A nanobody against a Vibrio ishigakensis phosphatase

The target is a serine-threonine protein phosphatase from Vibrio ishigakensis, possibly a single domain of it.

Target sequence: MKRLLLMMPLLMSCVATGSSQLEDIAELRWEKRVFVIHSGEPKDVIALLKQNSYEIDDRHITWFVISDGQLQSNHVGEISSSFTRTALNDYFDSDYGVVLIGKDGGIKHRQNELELNTLFNKIDAMPMRRSEMRSREI

Starting nanobody, numbered sequentially along the chain: QVQLQESGGGLVQAGGSLRLSCVASGRLPDDAANVWFRQAPGKERKFVAAIQLTTTKYAESVKGRFTISRDNAKNTVHLQMNSLKPEDTAVYYCHSILTSSDEDYWGKGTQVTVSS

This is the structural model for those sequences.
């Protein structure tokens, strides 16, 4: 006897019509640099990031601030419900901290608390960033 | 140490195809990431396509039209570009990243011009 059709193809069609969601930091590879931040004081961190939005945008940085399982970001678009847990598991050992991820997807620097100028200096020393800055001078 | 050389650029009509090649002067590790970028006049250099092992990634603007591949025997990475548009006009750069040693290499670029 052939199995009863469970209407699974119709359900797959409904899923296919949904908006694309960001599920993993790896999807930003080659396009964005990433700050992943686990903080007990997210309001101060977010205020500092927003105060420096020009420098952040200029360096193609997407940031994620995680506190008490809640996520805030400058990412434009939908973010999956599993993103926060995946990011915590991949980058943190239950402690607070800051992780800089380069466009190649590699971890470039870690901090206990956000120090933006240090992160900008690390980024500005990267070969791809230096090439980006040189291309604008023309 | 390693030098990259792009080839296969040129002038093509809109809707046409080109195949870019990037040859490394020395053997790259099998797990090196190989990436194509492009830069239009007056614009920032932008990501096009990447391959590392069997994993590929494409910029949204080229998905379905461009295909990246790697020929390890010839130490060469290819970018097949189909359905070309005037917006694809740029200098195309190949980039290799050696993940185990933090080394990276850039080619000098090849011009692609798509006329309407």
């Amino acid at each position: 006897m052939k199995r009863l059709l469970l209407m699974m193809p119709l359900l797959m069609s409904c899923v296919a019509t949904g908006s694309s969601q960001l599920e993993d930091i790896a999807e930003l590879r080659w396009e964005k640099r990433v700050f992943v931040i686990h903080s007990g004081e997210p309001k101060d961190v977010i205020a500092l990031l927003k105060q420096n939005s020009y420098e952040i945008d200029d360096r193609h940085i997407t940031w994620f601030v995680i506190s008490d399982g809640q996520l805030q970001s400058n990412h434009v678009g939908e973010i999956s419900s599993s993103f926060t847990r995946t990011a915590l598991n991949d980058y943190f050992d239950s402690d607070y901290g800051v992780v800089l991820i380069g466009k190649d997807g590699g971890i470039k620097h870690r901090q206990n608390e956000l120090e933006l100028n240090t992160l900008f200096n690390k980024i500005d020393a990267m070969p791809m960033r230096r090439s980006e800055m040189r291309s604008r001078e023309i | 140490q390693v030098q990259l050389q792009e080839s296969g650029g040129g002038l093509v009509q809109a809707g046409g195809s080109l195949r870019l090649s990037c040859v490394a002067s020395g053997r790259l590790p099998d797990d090196a990431a190989n990436v194509w970028f492009r830069q239009a006049p007056g614009k920032e250099r932008k990501f096009v396509a990447a391959i590392q092992l069997t994993t590929t990634k494409y910029a949204e603007s080229v998905k379905g039209r461009f295909t990246i591949s790697r020929d390890n025997a010839k130490n060469t990475v290819h970018l097949q570009m189909n359905s070309l548009k005037p917006e694809d006009t740029a200098v195309y750069y190949c980039h290799s990243i050696l993940t185990s040693s933090d080394e990276d290499y850039w080619g000098k670029g090849t011009q692609v011009t798509v006329s309407s």

Every structure and outcome here is a computed prediction, and none rests on a binding measurement.

1. The first candidate is K57I/D104N, with the starting nanobody as the baseline. Binder Lys57, in CDR2, lies against target Glu27 and hydrogen-bonds to its backbone, while binder Asp104, in CDR3, rests on target Pro127. The pair is predicted to be strongly deleterious. No reliable bound arrangement emerges. Isoleucine cannot donate a side-chain hydrogen bond, which may matter, but either change could be responsible.

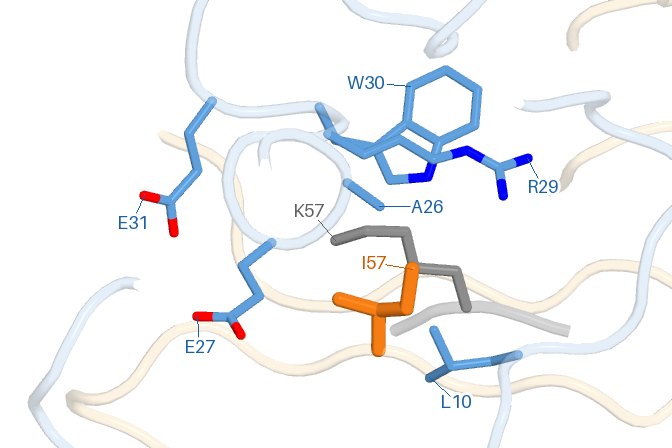
K57I near target Glu27, Arg29 and Glu31, with the old side chain gray, the new one orange and target residues blue. In every panel, a dashed line is a polar contact in that particular model; some don't hold up in repeat predictions, and the text doesn't count them.

2. A50Y/Q52W alters two CDR2 residues: Ala50, which touches target Trp30, and Gln52, which hydrogen-bonds to target Arg29. It is predicted to destabilize the complex severely. The model cannot place the nanobody with confidence, perhaps because the new rings crowd the space that Trp30 occupies.

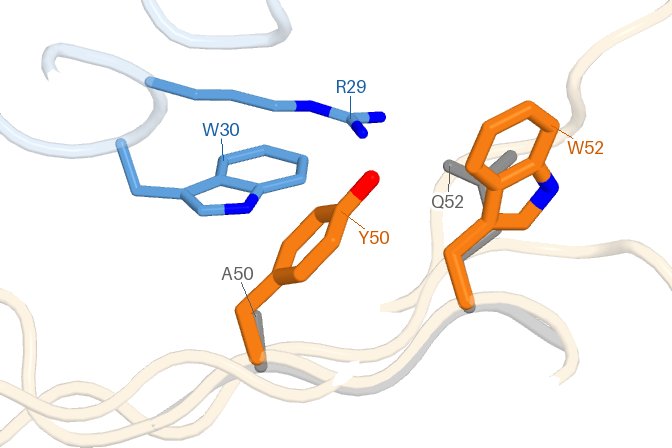
A50Y/Q52W overlaid on the baseline pose, with target Arg29 and Trp30.

3. K57H/D104F returns to the binder residues that meet target Glu27 and Pro127. The combination is predicted to be neutral, and the baseline stays. His57 keeps both the packing and the backbone hydrogen bond at Glu27, and Phe104 lies on Pro127. Each replacement appears to do its predecessor's job.

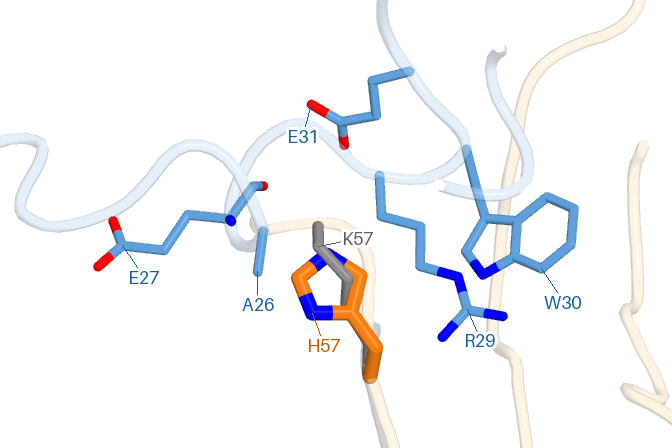
K57H beside target Glu27, Arg29 and Glu31.

4. S101T changes a CDR3 serine that has no lasting contact with the target. It is predicted to be harmless, without a gain, and is not kept. Thr101 also makes no steady contact. Binder Asp102 now sits near the like-charged target Asp104, at no evident cost.

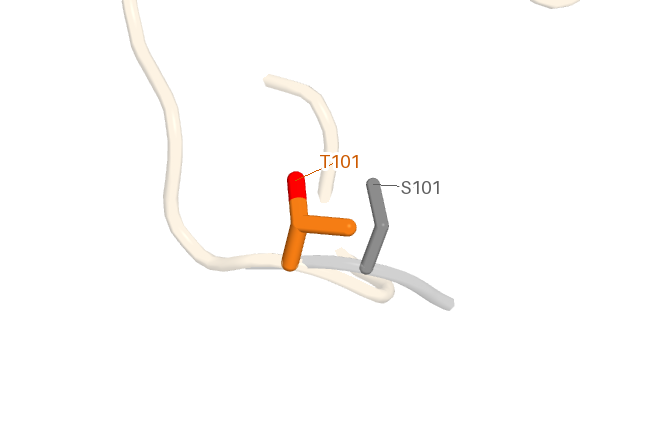
S101T, with no target residue near enough to be drawn.

5. In V35E/H95T, the outgoing CDR1 valine sits against target Trp30 and the CDR3 histidine grazes target Met128. This candidate is predicted to diminish binding sharply. Its docking is uncertain. Burying a carboxylate beside the tryptophan is a plausible cost, although the effect of Thr95 cannot be separated out.

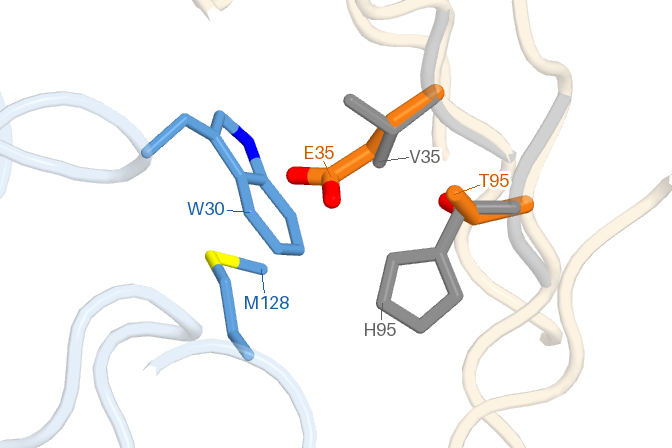
V35E/H95T overlaid on the baseline pose, with target Trp30 and Met128.

6. Q52E/D104S replaces the glutamine that hydrogen-bonds to target Arg29 and the aspartate that rests on target Pro127. The pair is predicted to be beneficial and becomes the baseline. Glu52 forms a salt bridge with Arg29, while Ser104 only brushes Pro127. Adding charge attraction with little change in shape is the likelier source of the gain, though neither change is tested alone.

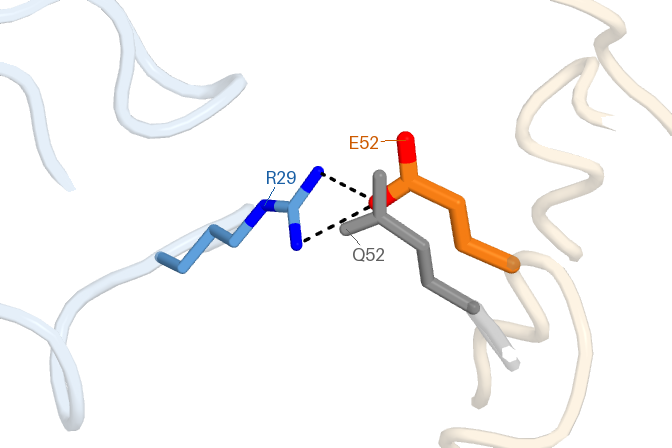
Q52E next to target Arg29.

7. V35G/E52D shortens both the valine against target Trp30 and the glutamate paired with target Arg29. The result is predicted to be very harmful. No dependable pose is found. Glycine may leave a cavity beside Trp30, and aspartate, despite keeping the charge, may fall short of Arg29.

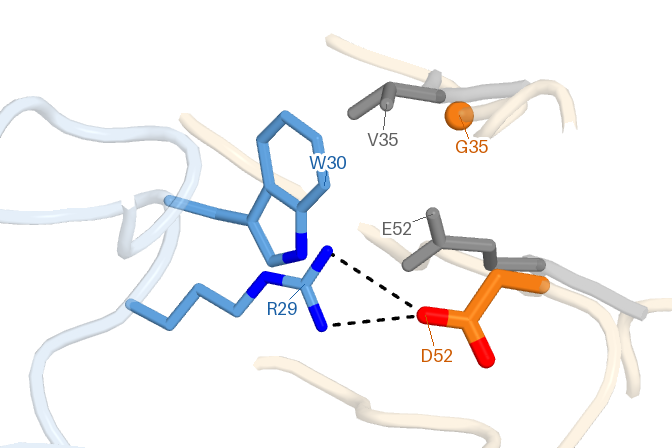
V35G/E52D with target Arg29 and Trp30.

8. S104H acts on the binder serine that makes only glancing contact with target Pro127. This single change is predicted to boost binding greatly, and it joins the baseline. His104 packs against both Pro127 and Met128 of the target, and binder Lys57 gains a salt bridge to target Glu31. The ring probably covers nonpolar surface that serine is too small to reach.

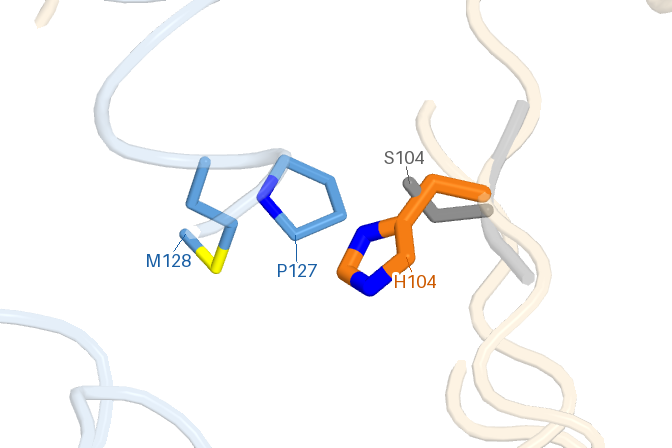
S104H beside target Pro127 and Met128.

9. H104T exchanges the histidine lying across target Pro127 and Met128 for threonine. A strongly deleterious effect is predicted. Thr104 hardly reaches Pro127 and loses Met128. It resembles the earlier serine, supporting the idea that this position benefits from a longer reach.

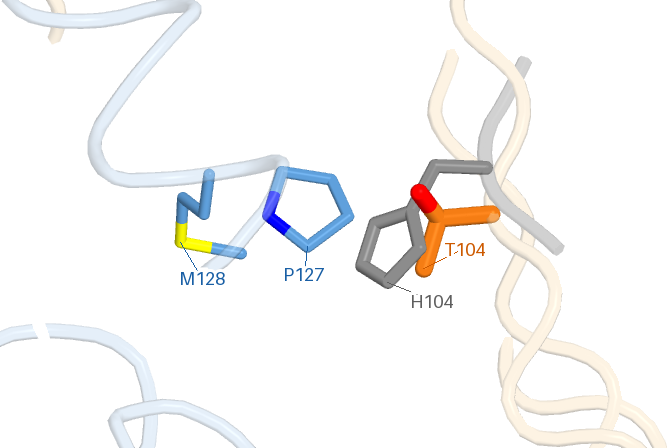
H104T beside target Pro127 and Met128.

10. A33Y/D102G changes a CDR1 alanine touching target Trp30 and a CDR3 aspartate that skims target Pro127. Together they are predicted to destabilize the complex greatly. The nanobody has no well-defined placement. Tyrosine may be too large beside Trp30, or glycine may loosen CDR3.

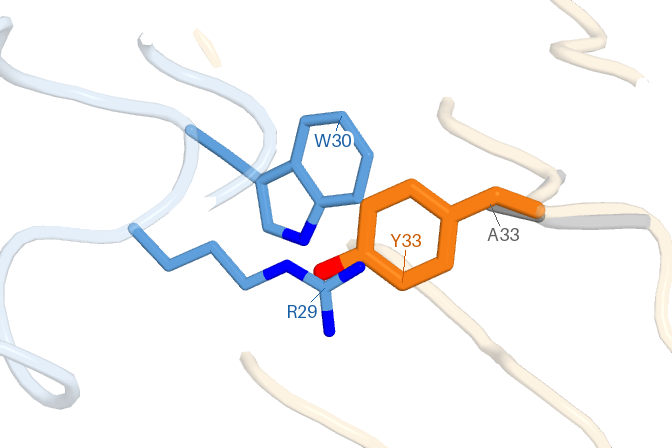
A33Y overlaid on the baseline pose, with target Arg29 and Trp30.

11. E52Q/D102T removes two binder charges, one paired with target Arg29 and one at the fringe of target Pro127. The candidate is predicted to be highly harmful. Gln52 holds Arg29 by a hydrogen bond alone, and Thr102 still only skims Pro127. In the framework, Gln39 loses its hydrogen bond to the backbone of target Ser135, and Glu44 its salt bridge to target Arg136. The weaker link to Arg29 fits candidate 6, but Thr102 may contribute.

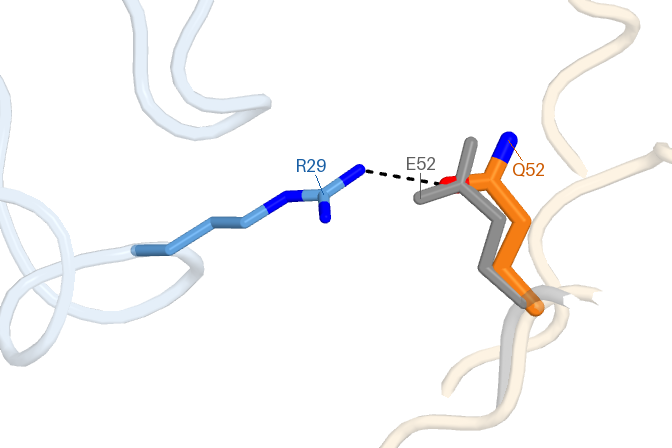
E52Q next to target Arg29.

12. A50D/K57L involves the alanine against target Trp30 and a lysine that now packs along target Glu27 and Arg29, hydrogen-bonds to both backbones and pairs with target Glu31. Binding is predicted to diminish steeply. The model settles on no trustworthy complex. Leucine cannot supply those polar links, and aspartate would put a charge against the tryptophan, so both are suspect.

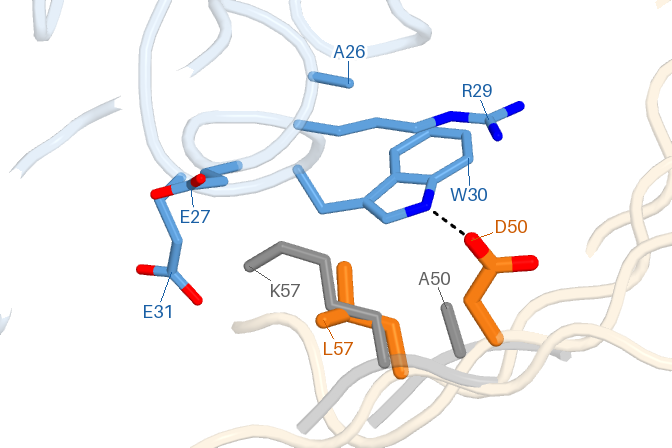
A50D/K57L with target Glu27, Arg29, Trp30 and Glu31.

13. A50P/D102S replaces the binder's alanine at target Trp30 and its aspartate at the edge of target Pro127. The pair is predicted to be severely deleterious. The binding mode is unresolved. Proline lacks a backbone amide hydrogen and could distort the strand supporting Trp30, though Ser102 is not cleared.

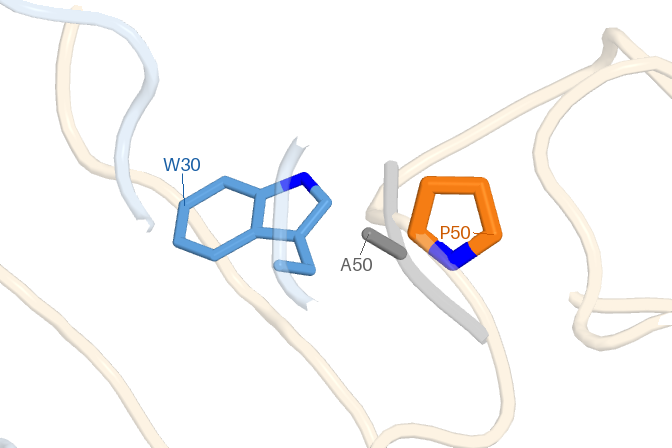
A50P overlaid on the baseline pose, with target Trp30.

14. V35F/A50K changes two binder residues that both touch target Trp30. It is predicted to destabilize the complex drastically. No convincing pose results. The small original side chains probably leave a hollow for the tryptophan, which larger ones would fill.

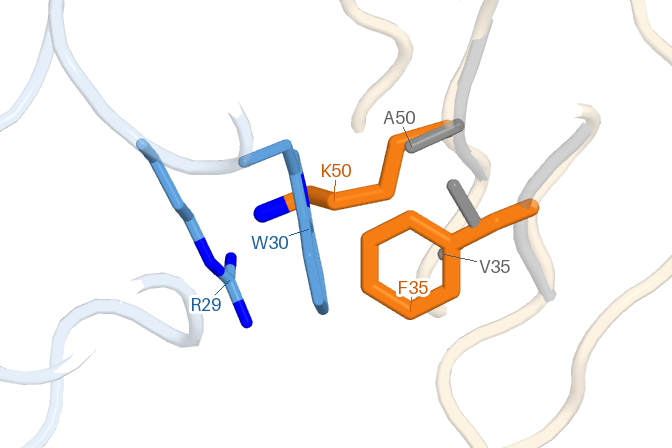
V35F/A50K overlaid on the baseline pose, with target Arg29 and Trp30.

15. A50K/E52P alters the CDR2 contacts with target Trp30 and Arg29. These changes are predicted to be very harmful. Placement is again unreliable. Proline cannot form the salt bridge, and lysine brings bulk and positive charge near the arginine; either might suffice.

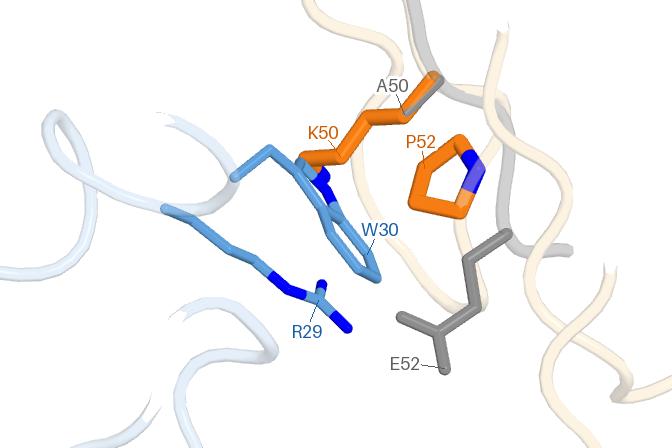
A50K/E52P overlaid on the baseline pose, with target Arg29 and Trp30.

16. I97H/H104E changes the CDR3 isoleucine against target Trp30 and the histidine over target Pro127 and Met128. The pair is predicted to be helpful and becomes the baseline. His97 keeps the Trp30 contact while also touching and hydrogen-bonding to target Asp104. Binder Glu104 packs on Pro127 and hydrogen-bonds to the Met128 backbone. Elsewhere, binder Arg45 packs against target Ser131, and binder Asp102 gains a salt bridge to target Lys108 while lying near the like-charged target Asp104. Adding polar links while retaining much of the packing probably explains the gain, which cannot be assigned to one change.

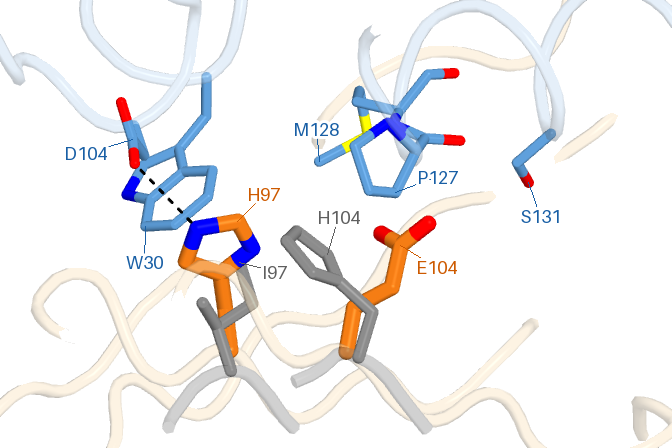
I97H/H104E with target Trp30, Asp104, Pro127 and Met128.

17. V35F/D102G replaces the valine at target Trp30 and the aspartate now lying between target Lys108 and Asp104. It is predicted to diminish binding severely. No credible arrangement is obtained. Glycine would relieve a charge repulsion but forfeit the salt bridge, and phenylalanine may crowd Trp30, as suspected in candidate 14.

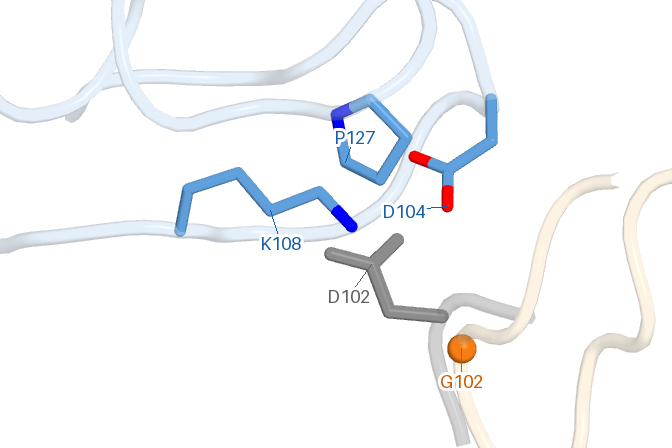
D102G near target Asp104, Lys108 and Pro127.

18. K57Y replaces the binder lysine that engages target Glu27, Arg29 and Glu31. The change is predicted to be deleterious. Tyr57 only packs against Arg29, losing the Glu27 contact, both backbone hydrogen bonds and the salt bridge. Ring packing apparently cannot make up for these links.

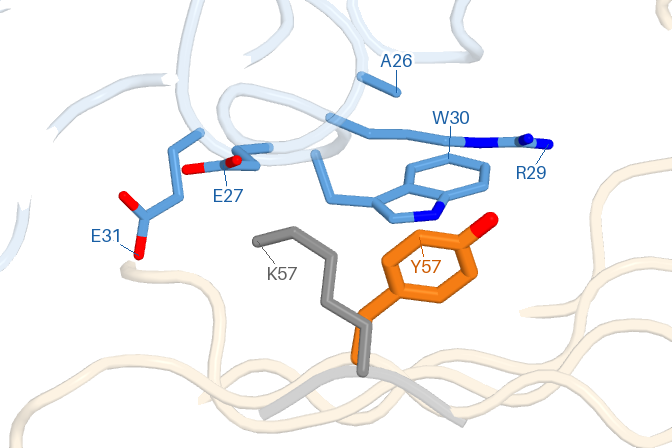
K57Y beside target Glu27, Arg29 and Glu31.

The best design is candidate 16, which differs from the start by Q52E/I97H/D104E. It is predicted to bind far better, with a confidently modelled interface.

Final sequence: QVQLQESGGGLVQAGGSLRLSCVASGRLPDDAANVWFRQAPGKERKFVAAIELTTTKYAESVKGRFTISRDNAKNTVHLQMNSLKPEDTAVYYCHSHLTSSDEEYWGKGTQVTVSS

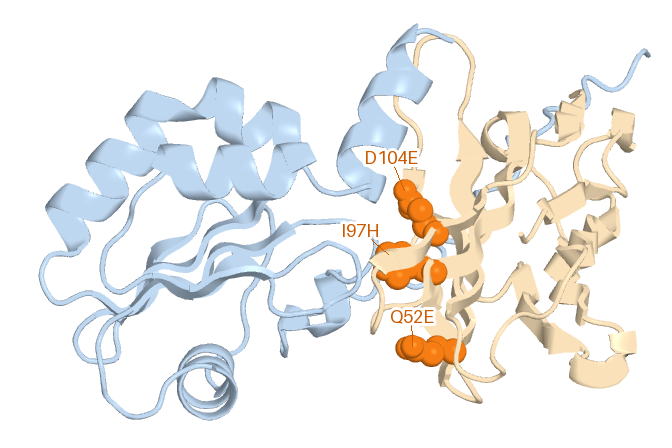
The final complex, with the target pale blue, the binder pale orange and the side chains that differ from the start as orange spheres.

The predictions favor a binder that cradles target Trp30 with small nonpolar side chains at Ala33, Val35 and Ala50, flanked by Phe47 and His97. Every candidate that alters 33, 35 or 50 loses its defined pose. Each carries two changes, so the case against bulk, charge, glycine or proline there rests on the overall pattern.

Beside this hollow, the predictions favor glutamate at binder position 52 for target Arg29, and lysine at 57 for target Glu31 and the nearby backbone. Histidine at 57 is tolerated in an early pair, tyrosine does worse, and isoleucine and leucine appear only in unfavorable pairs.

At binder position 104, they favor a side chain that reaches both target Pro127 and Met128: histidine, or glutamate in combination with His97. Serine and threonine appear too short. His97 adds a hydrogen bond to target Asp104, and binder Asp102, never replaced in a favorable candidate, pairs with target Lys108.

The remaining contacts are largely untested and seem worth preserving. Binder Phe37, His95 and Trp106 surround target Met128, while binder Gln39, Glu44 and Arg45 make polar links to target Ser135, His60, Arg136 and Ser131.